# Mutating a minibinder against a DUF1257 domain-containing protein

Target, a DUF1257 domain-containing protein from Sporomusaceae: MSHFSQVATKIANKEMLIRCLQDLGYEVEEQAAIRGYRGQETRVDIAVRMRQGYDVGFVLDAGGTYSFVADWFGVQGTNEQDFVAKVYQQYALVTVMDQVNRQGFNLVEQERDANGAIRLVVRRWV

Starting binder: KKKKKKKKKEAYLEMLKFKKKLQKMLNKFFGKGKKKKKKKKAIAEEEEEILKKFENSDYFDFTVTIPQ

Predicted structure:
């Protein structure tokens, strides 16, 4: 009933957010409902269909950024902190790659280090 | 040829500006906005070093790190 939480983010770009979620392997629906405890529903701008348990959603706030919406009690295989960090990192990755590609750079190397950071080497021919 | 070298230098400086813009975006997004001061002399020296590094190459590359 009141298990839905809403956590503000700095994510503002819908296209990059959807691409980020799809790259993480999620099925994404726009303008959909997510289900919570005891079949309760709430409508979100972007729904993330989880493989197990309840769904996660994103709602566009008045300030132009998205908030996470979920009943974290029933979301399985992850927790709020880990999910937020994973989405933030992937969102930054797709945004960076979009921007470097638009500037004529191509990816040369991508590697994850021991701390979990993503290291990219990008190259532009002249 | 002088014209080719000048055009290459201009492209290289454009790439440096883009790299710095990209890093600033990442710092803001991940909450690392406190590092805002470098001496102008140190910045100019950094730019000159990078220009020398790629003076005779047909490409520019750089590294981007995306924190966890």
């Amino acid at each position: 009933m009141s298990h839905f939480s809403q956590v503000a983010t700095k994510i503002a770009n819908k296209e990059m957010l959807i691409r980020c979620l799809q790259d993480l392997g999620y099925e994404v629906e726009e303008q959909a409902a997510i289900r919570g405890y005891r079949g309760q529903e709430t409508r979100v701008d972007i729904a993330v269909r989880m493989r197990q348990g309840y769904d996660v959603g994103f709602v566009l706030d008045a300030g132009g950024t998205y908030s996470f919406v979920a009943d974290w009690f029933g979301v399985q295989g992850t927790n709020e902190q880990d999910f937020v960090a994973k989405v933030y990192q992937q969102y930054a990755l797709v945004t960076v790659m979009d921007q470097v590609n638009r500037q004529g750079f191509n990816l040369v190397e991508q590697e994850r280090d021991a701390n979990g950071a993503i290291r990219l080497v990008v190259r532009r021919w002249v | 040829k002088k014209k080719k070298k000048k055009k290459k230098k201009e492209a290289y400086l454009e790439m440096l500006k883009f790299k710095k813009k990209l890093q600033k975006m990442l710092n803001k997004f991940f909450g690392k906005g406190k590092k805002k001061k470098k001496k102008k002399k140190a910045i100019a020296e950094e730019e000159e070093e990078i220009l020398k590094k790629f003076e005779n190459s047909d490409y520019f590359d750089f590294t981007v790190t995306i924190p966890q």

Every structure and binding outcome here comes from prediction, not measurement.

## Round 1

The binder mutations are F18->L and V64->A. In the first helix, F18 rests against target Q99, V100, Q103 and F105; in the strand, V64 makes a backbone hydrogen bond with target L120.

Our model suggests that the pair does not affect recognition of the target. L18 loses Q99, while A64 keeps the backbone bond, so smaller nonpolar side chains seem tolerable. The starting sequence remains the working design.

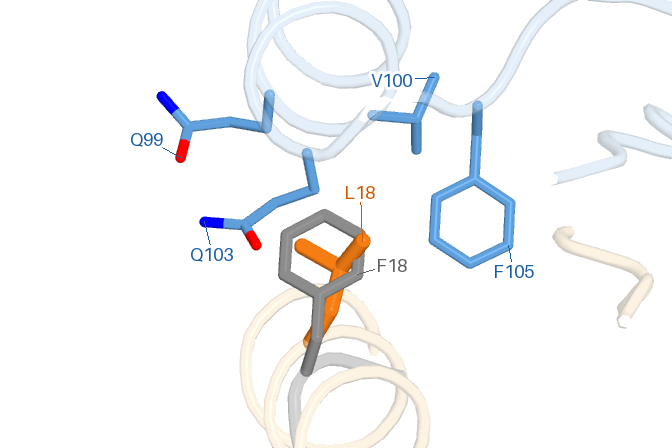
F18->L beside target Q99, V100, Q103 and F105, with the old side chain gray, the new one orange and target residues blue. Each close-up shows one of several predicted models, with close polar atoms joined by dashes; the text follows the consensus of the predictions, so the two can differ.

## Round 2

F18->D changes the same helix position, and F60->K replaces a strand residue whose backbone pairs with target R124.

Should both be made, predicted recognition will deteriorate sharply. D18 forms a salt bridge with target R124 but keeps only Q103 of its former partners; K60 retains the backbone bond. Placing charges near a nonpolar patch is probably costly, though neither mutation can be blamed alone.

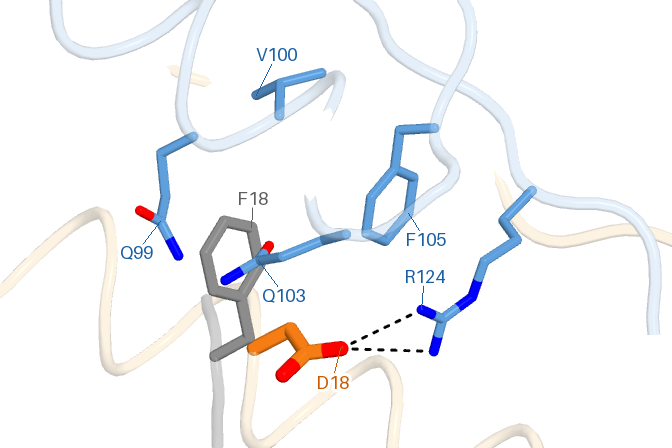
F18->D with target Q99, V100, Q103, F105 and R124.

## Round 3

M25->F enlarges a helix residue that touches target T95.

It would seem that this leaves predicted affinity where it was. The ring also reaches target V96, but that contact apparently adds little, and M25 stays.

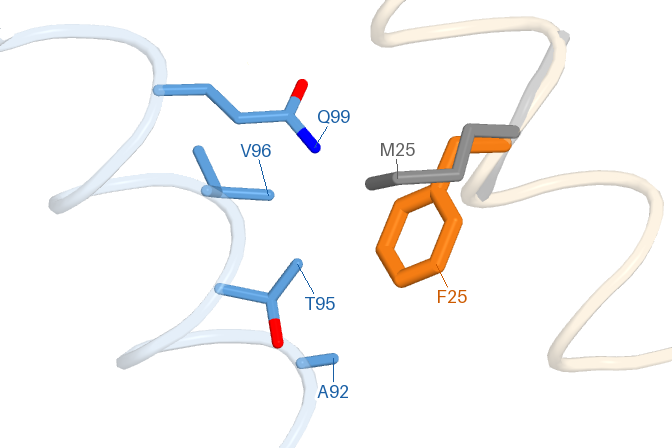
M25->F with target A92, T95, V96 and Q99.

## Round 4

D61->Q accompanies Q68->S. Strand residue D61 lies against target R123 and forms a salt bridge with it, while the terminal Q68 touches target G116.

The model suggests that recognition is essentially unaffected. Q61 contacts target V121 and R123, with a hydrogen bond to the arginine that may stand in for the salt bridge. S68 adds a hydrogen bond to the backbone of target N115. Neither is kept.

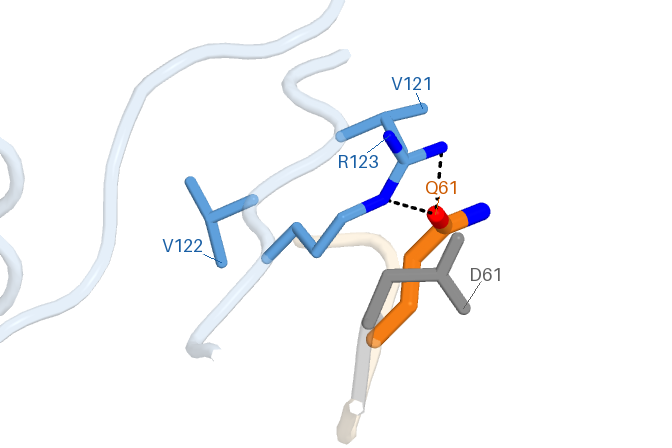
D61->Q with target V121, V122 and R123.

## Round 5

D61->I removes the charge facing target R123, and P67->V changes a loop residue whose backbone bonds to target Q89.

With both made, modelled recognition continues unaltered. I61 lies against target V121 and R123, and V67 preserves the backbone bond. Nonpolar contact may compensate for the missing salt bridge, but the pair is set aside.

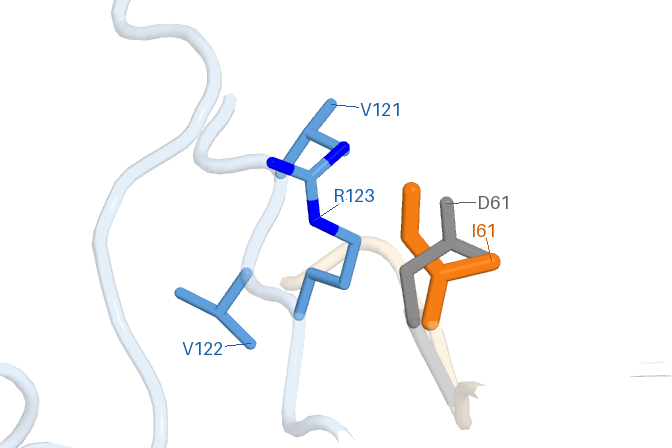
D61->I with target V121, V122 and R123.

## Round 6

A11->L is paired with F62->I. Helix residue A11 grazes target V126; strand residue F62 touches target F105 and V122, pairing with the latter's backbone.

Predicted affinity appears to stay where it was. L11 only brushes target R124. I62 loses side-chain contact with V122 but keeps F105 and the backbone bond, which may be enough. The working design is unchanged.

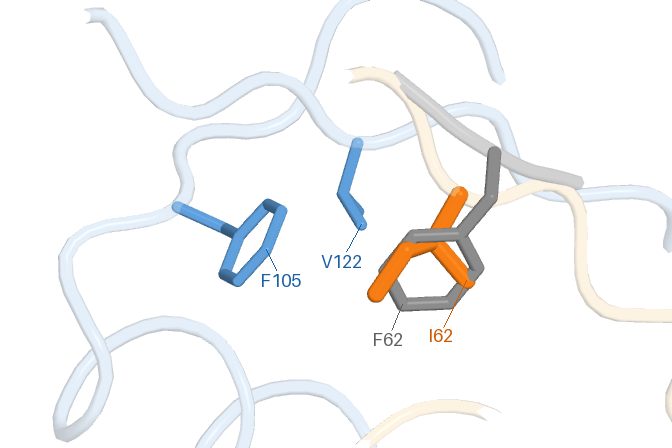
F62->I with target F105 and V122.

## Round 7

T63->F and Q68->Y put aromatic rings where the binder touches target R119 and G116, respectively.

Our model suggests no real effect on recognition. F63 gives up R119, Y68 adds target A85 and Q89, and binder K28 loses its backbone bond to target K10. Gains and losses may cancel, and neither mutation is retained.

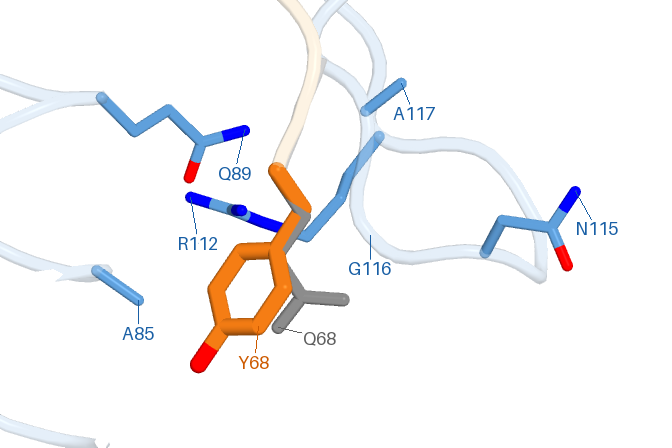
Q68->Y with target A85, Q89, R112, N115, G116 and A117.

## Round 8

F60->Y adds a hydroxyl to the strand residue paired with the backbone of target R124.

Should it be made, recognition is expected to continue much as before. Y60 keeps the pairing and touches target F105, apparently without net benefit, so it is not adopted.

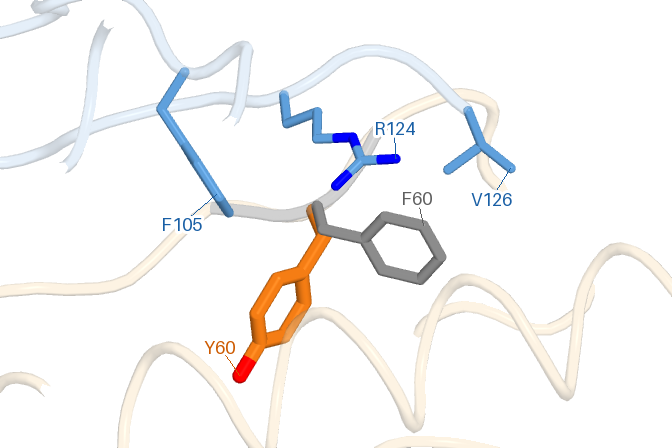
F60->Y with target F105, R124 and V126.

## Round 9

F60->L puts a smaller, branched side chain at that same position opposite target R124.

It would seem that this leaves predicted affinity higher, and L60 enters the working design. The backbone bond persists, and binder L60, A11 and F54 now all settle against target V126. Leucine may let the target's last residue nestle in more closely than either aromatic ring allows.

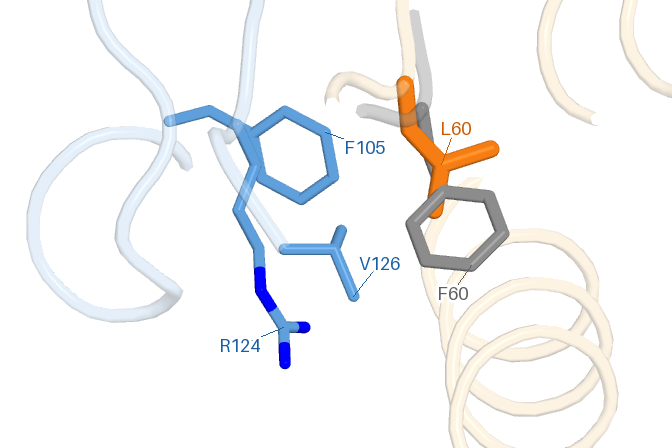
F60->L with target F105, R124 and V126.

## Round 10

F18->L returns, this time with T65->I. F18 contacts target Q99, V100, Q103 and F105, whereas strand residue T65 only skims target A117 and I118.

The model suggests that the pair enhances recognition, and both join L60 in the working design. L18 keeps the same partners, and I65 lies against target R119, plausibly along the arginine's nonpolar stem. Among other shifts, target V96 gains binder L22 and V64 but loses L26, and L60 moves from target V126 to F105. Snugger packing may explain the gain, but the mutations' separate contributions are unknown.

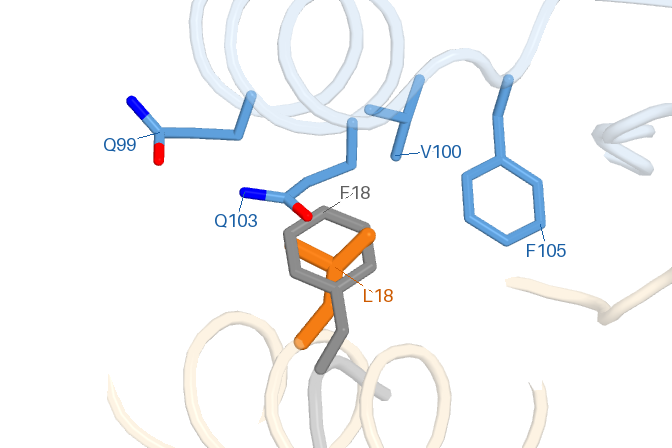
F18->L with target Q99, V100, Q103 and F105.

## Round 11

L60->T and Q68->N alter residues that touch target F105 and G116, respectively.

If both are made, predicted recognition deteriorates. T60 keeps its backbone bond but loses F105, while N68 adds a hydrogen bond to the backbone of target N115. Threonine may be too small and polar here, although this round does not isolate it. Both are dropped.

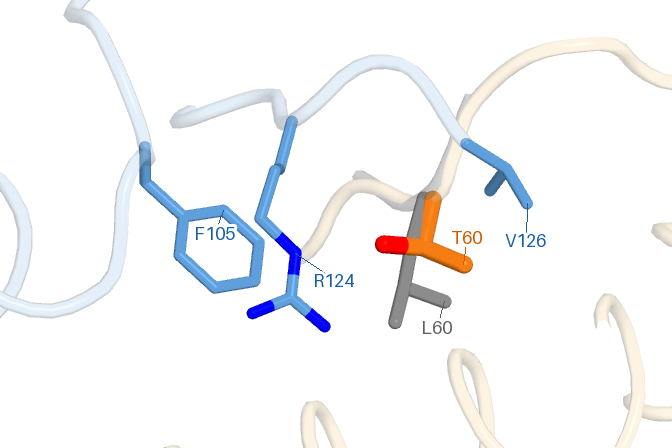
L60->T with target F105, R124 and V126.

## Round 12

D61->E lengthens the acidic side chain that now lies against target V121 and R123 and forms a salt bridge with the latter.

Computed affinity comes out lower, so D61 stays. E61 keeps V121 and the salt bridge but no longer packs against R123. Target V126 also trades binder A11 and F54 for K8 and L60. Since glutamine and isoleucine both preserve packing with R123 in earlier, neutral pairs, close fit may matter more than charge.

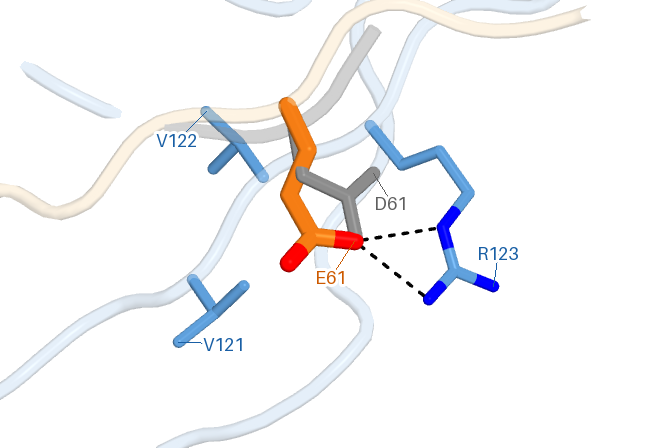
D61->E with target V121, V122 and R123.

## Round 13

K28->Y changes a helix residue whose backbone bonds to target K10, and D61->E again alters the partner of target R123.

Our model suggests that the combination hinders recognition. Y28 keeps its bond and adds side-chain contact with K10, but E61 again loses packing against R123. The tyrosine apparently cannot offset the glutamate.

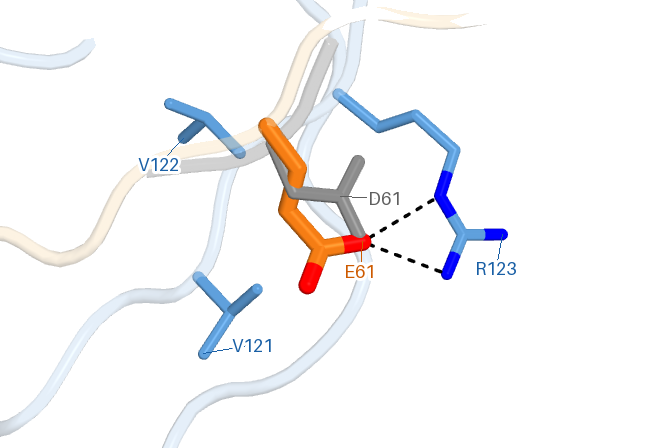
D61->E, made alongside K28->Y, with target V121, V122 and R123.

## Round 14

K28->Y now accompanies F29->L. Both helix positions meet target K10, and F29 also touches target Y91.

Should these be made, predicted recognition will continue unaltered. Y28 leans on K10, and L29 keeps its partners while adding target A92. Position 29 seems not to need a ring in this pairing. The working design stands.

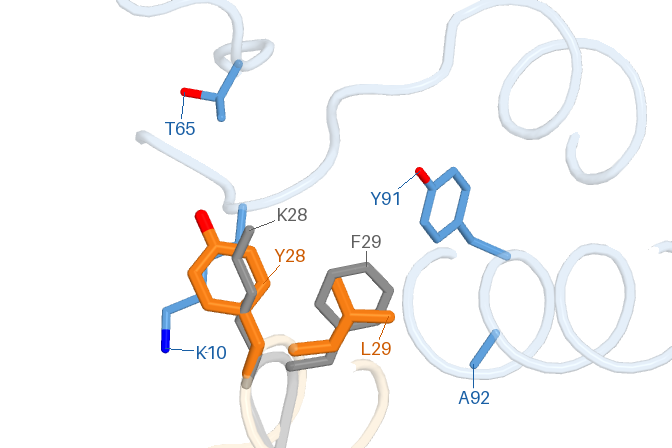
F29->L and K28->Y with target K10, T65, Y91 and A92.

## Round 15

S57->K changes a binder loop residue that has no lasting contact with the target.

It would seem that this leaves modelled affinity lower. K57 scarcely reaches target V126, yet V126 exchanges binder A11 and F54 for K8 and L60, and L60 leaves target F105. The serine, which is retained, may help position the start of the strand.

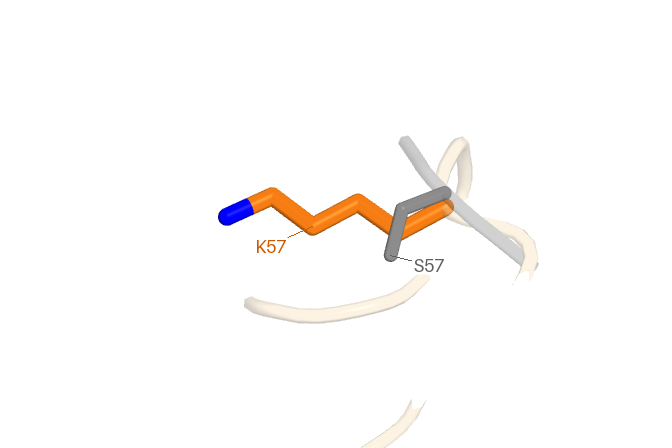
S57->K, with no target residue near enough to draw.

## Round 16

K28->Y is combined with L60->T. K28 bonds through its backbone to target K10, and L60 rests on target F105.

The model indicates that recognition is hindered. Y28 gains contact with K10, while T60 loses F105 as in round 11. The repetition points toward threonine as the likely cause.

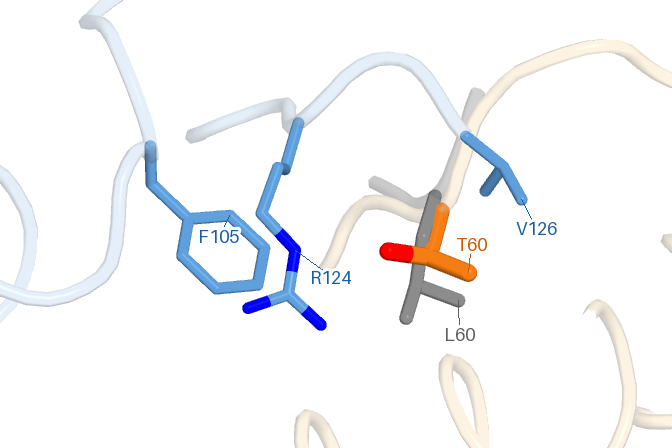
L60->T, made alongside K28->Y, with target F105, R124 and V126.

## Round 17

F29->L and D61->E change the helix contact with target K10 and Y91 and the strand contact with target V121 and R123.

With both in place, recognition is predicted to deteriorate. L29 adds target A92, but E61 loses packing against R123, and binder K28 loses its bond to K10. Glutamate, unfavorable on its own, probably accounts for the decline.

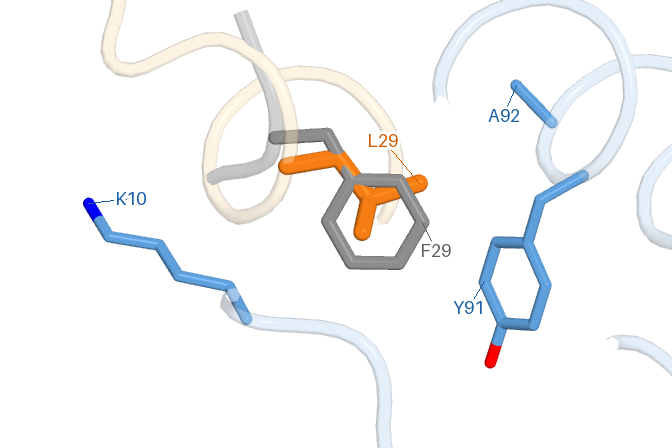
F29->L with target K10, Y91 and A92.

## Round 18

K28->Y is made alone, at the backbone contact with target K10.

Predicted affinity seems to remain where it was, and K28 stays. The ring's added contact with K10 appears to count for little, which supports attributing the losses in rounds 13 and 16 to E61 and T60.

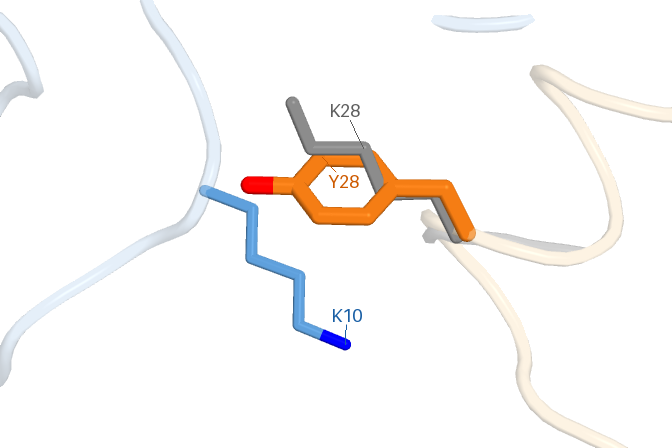
K28->Y with target K10.

## Round 19

L22->E introduces a charge where the binder helix meets target V96 and Q99.

Our model suggests that this hinders recognition. E22 keeps Q99 but loses V96, which binder L26 picks up; M25 separates from target T95, and L60 shifts from target F105 to V126. A carboxylate is probably a poor neighbor for the nonpolar valine, and L22 stays.

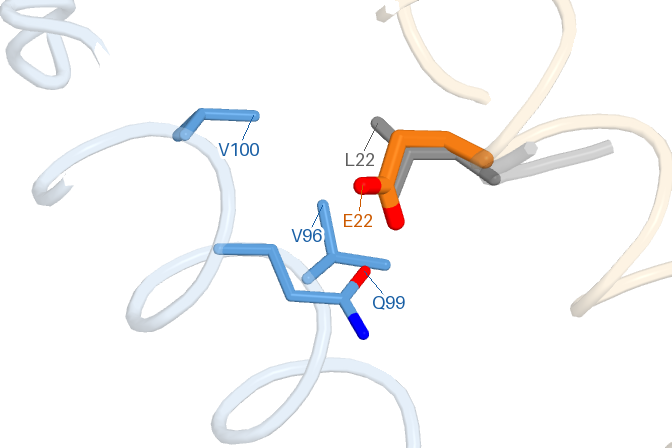
L22->E with target V96, Q99 and V100.

## The final design

The best design is that of round 10, carrying F18->L, F60->L and T65->I. It is predicted to bind far better than the starting sequence, with a confidently modelled interface.

Final binder: KKKKKKKKKEAYLEMLKLKKKLQKMLNKFFGKGKKKKKKKKAIAEEEEEILKKFENSDYLDFTVIIPQ

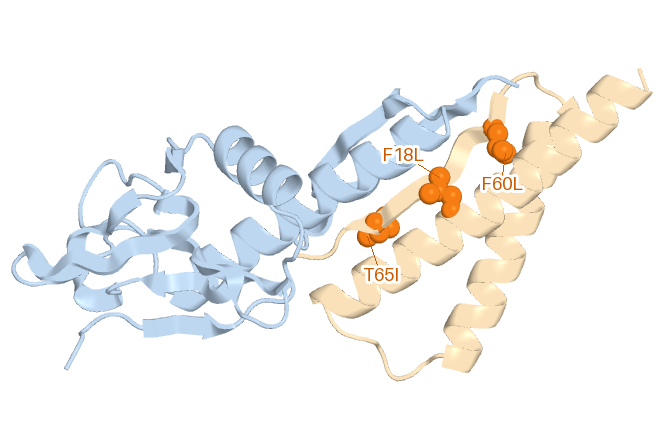
The final complex, with the target pale blue, the binder pale orange and the side chains that differ from the start as orange spheres.

## What this target wants from a binder

The predictions favor a binder strand whose backbone, at positions 60, 62, 64 and 66, pairs with target R124, V122, L120 and I118. Beside it, a helix presents nonpolar side chains at 15, 18, 22, 25, 29 and 30 to the target surface running from Y88 to F105.

Leucine at binder position 60 is the clearest preference, ahead of aromatic rings and apparently threonine. Leucine at 18 and isoleucine at 65 are favored together, and leucine suits 22. Position 61 seems to need a side chain that packs against target R123, as aspartate does, and serine is preferred to lysine at 57.

The predictions argue against glutamate at 22 or 61, and most strongly against aspartate at 18 combined with lysine at 60. Extra contacts from positions 25, 28 and 68 bring no evident gain in the variants tried.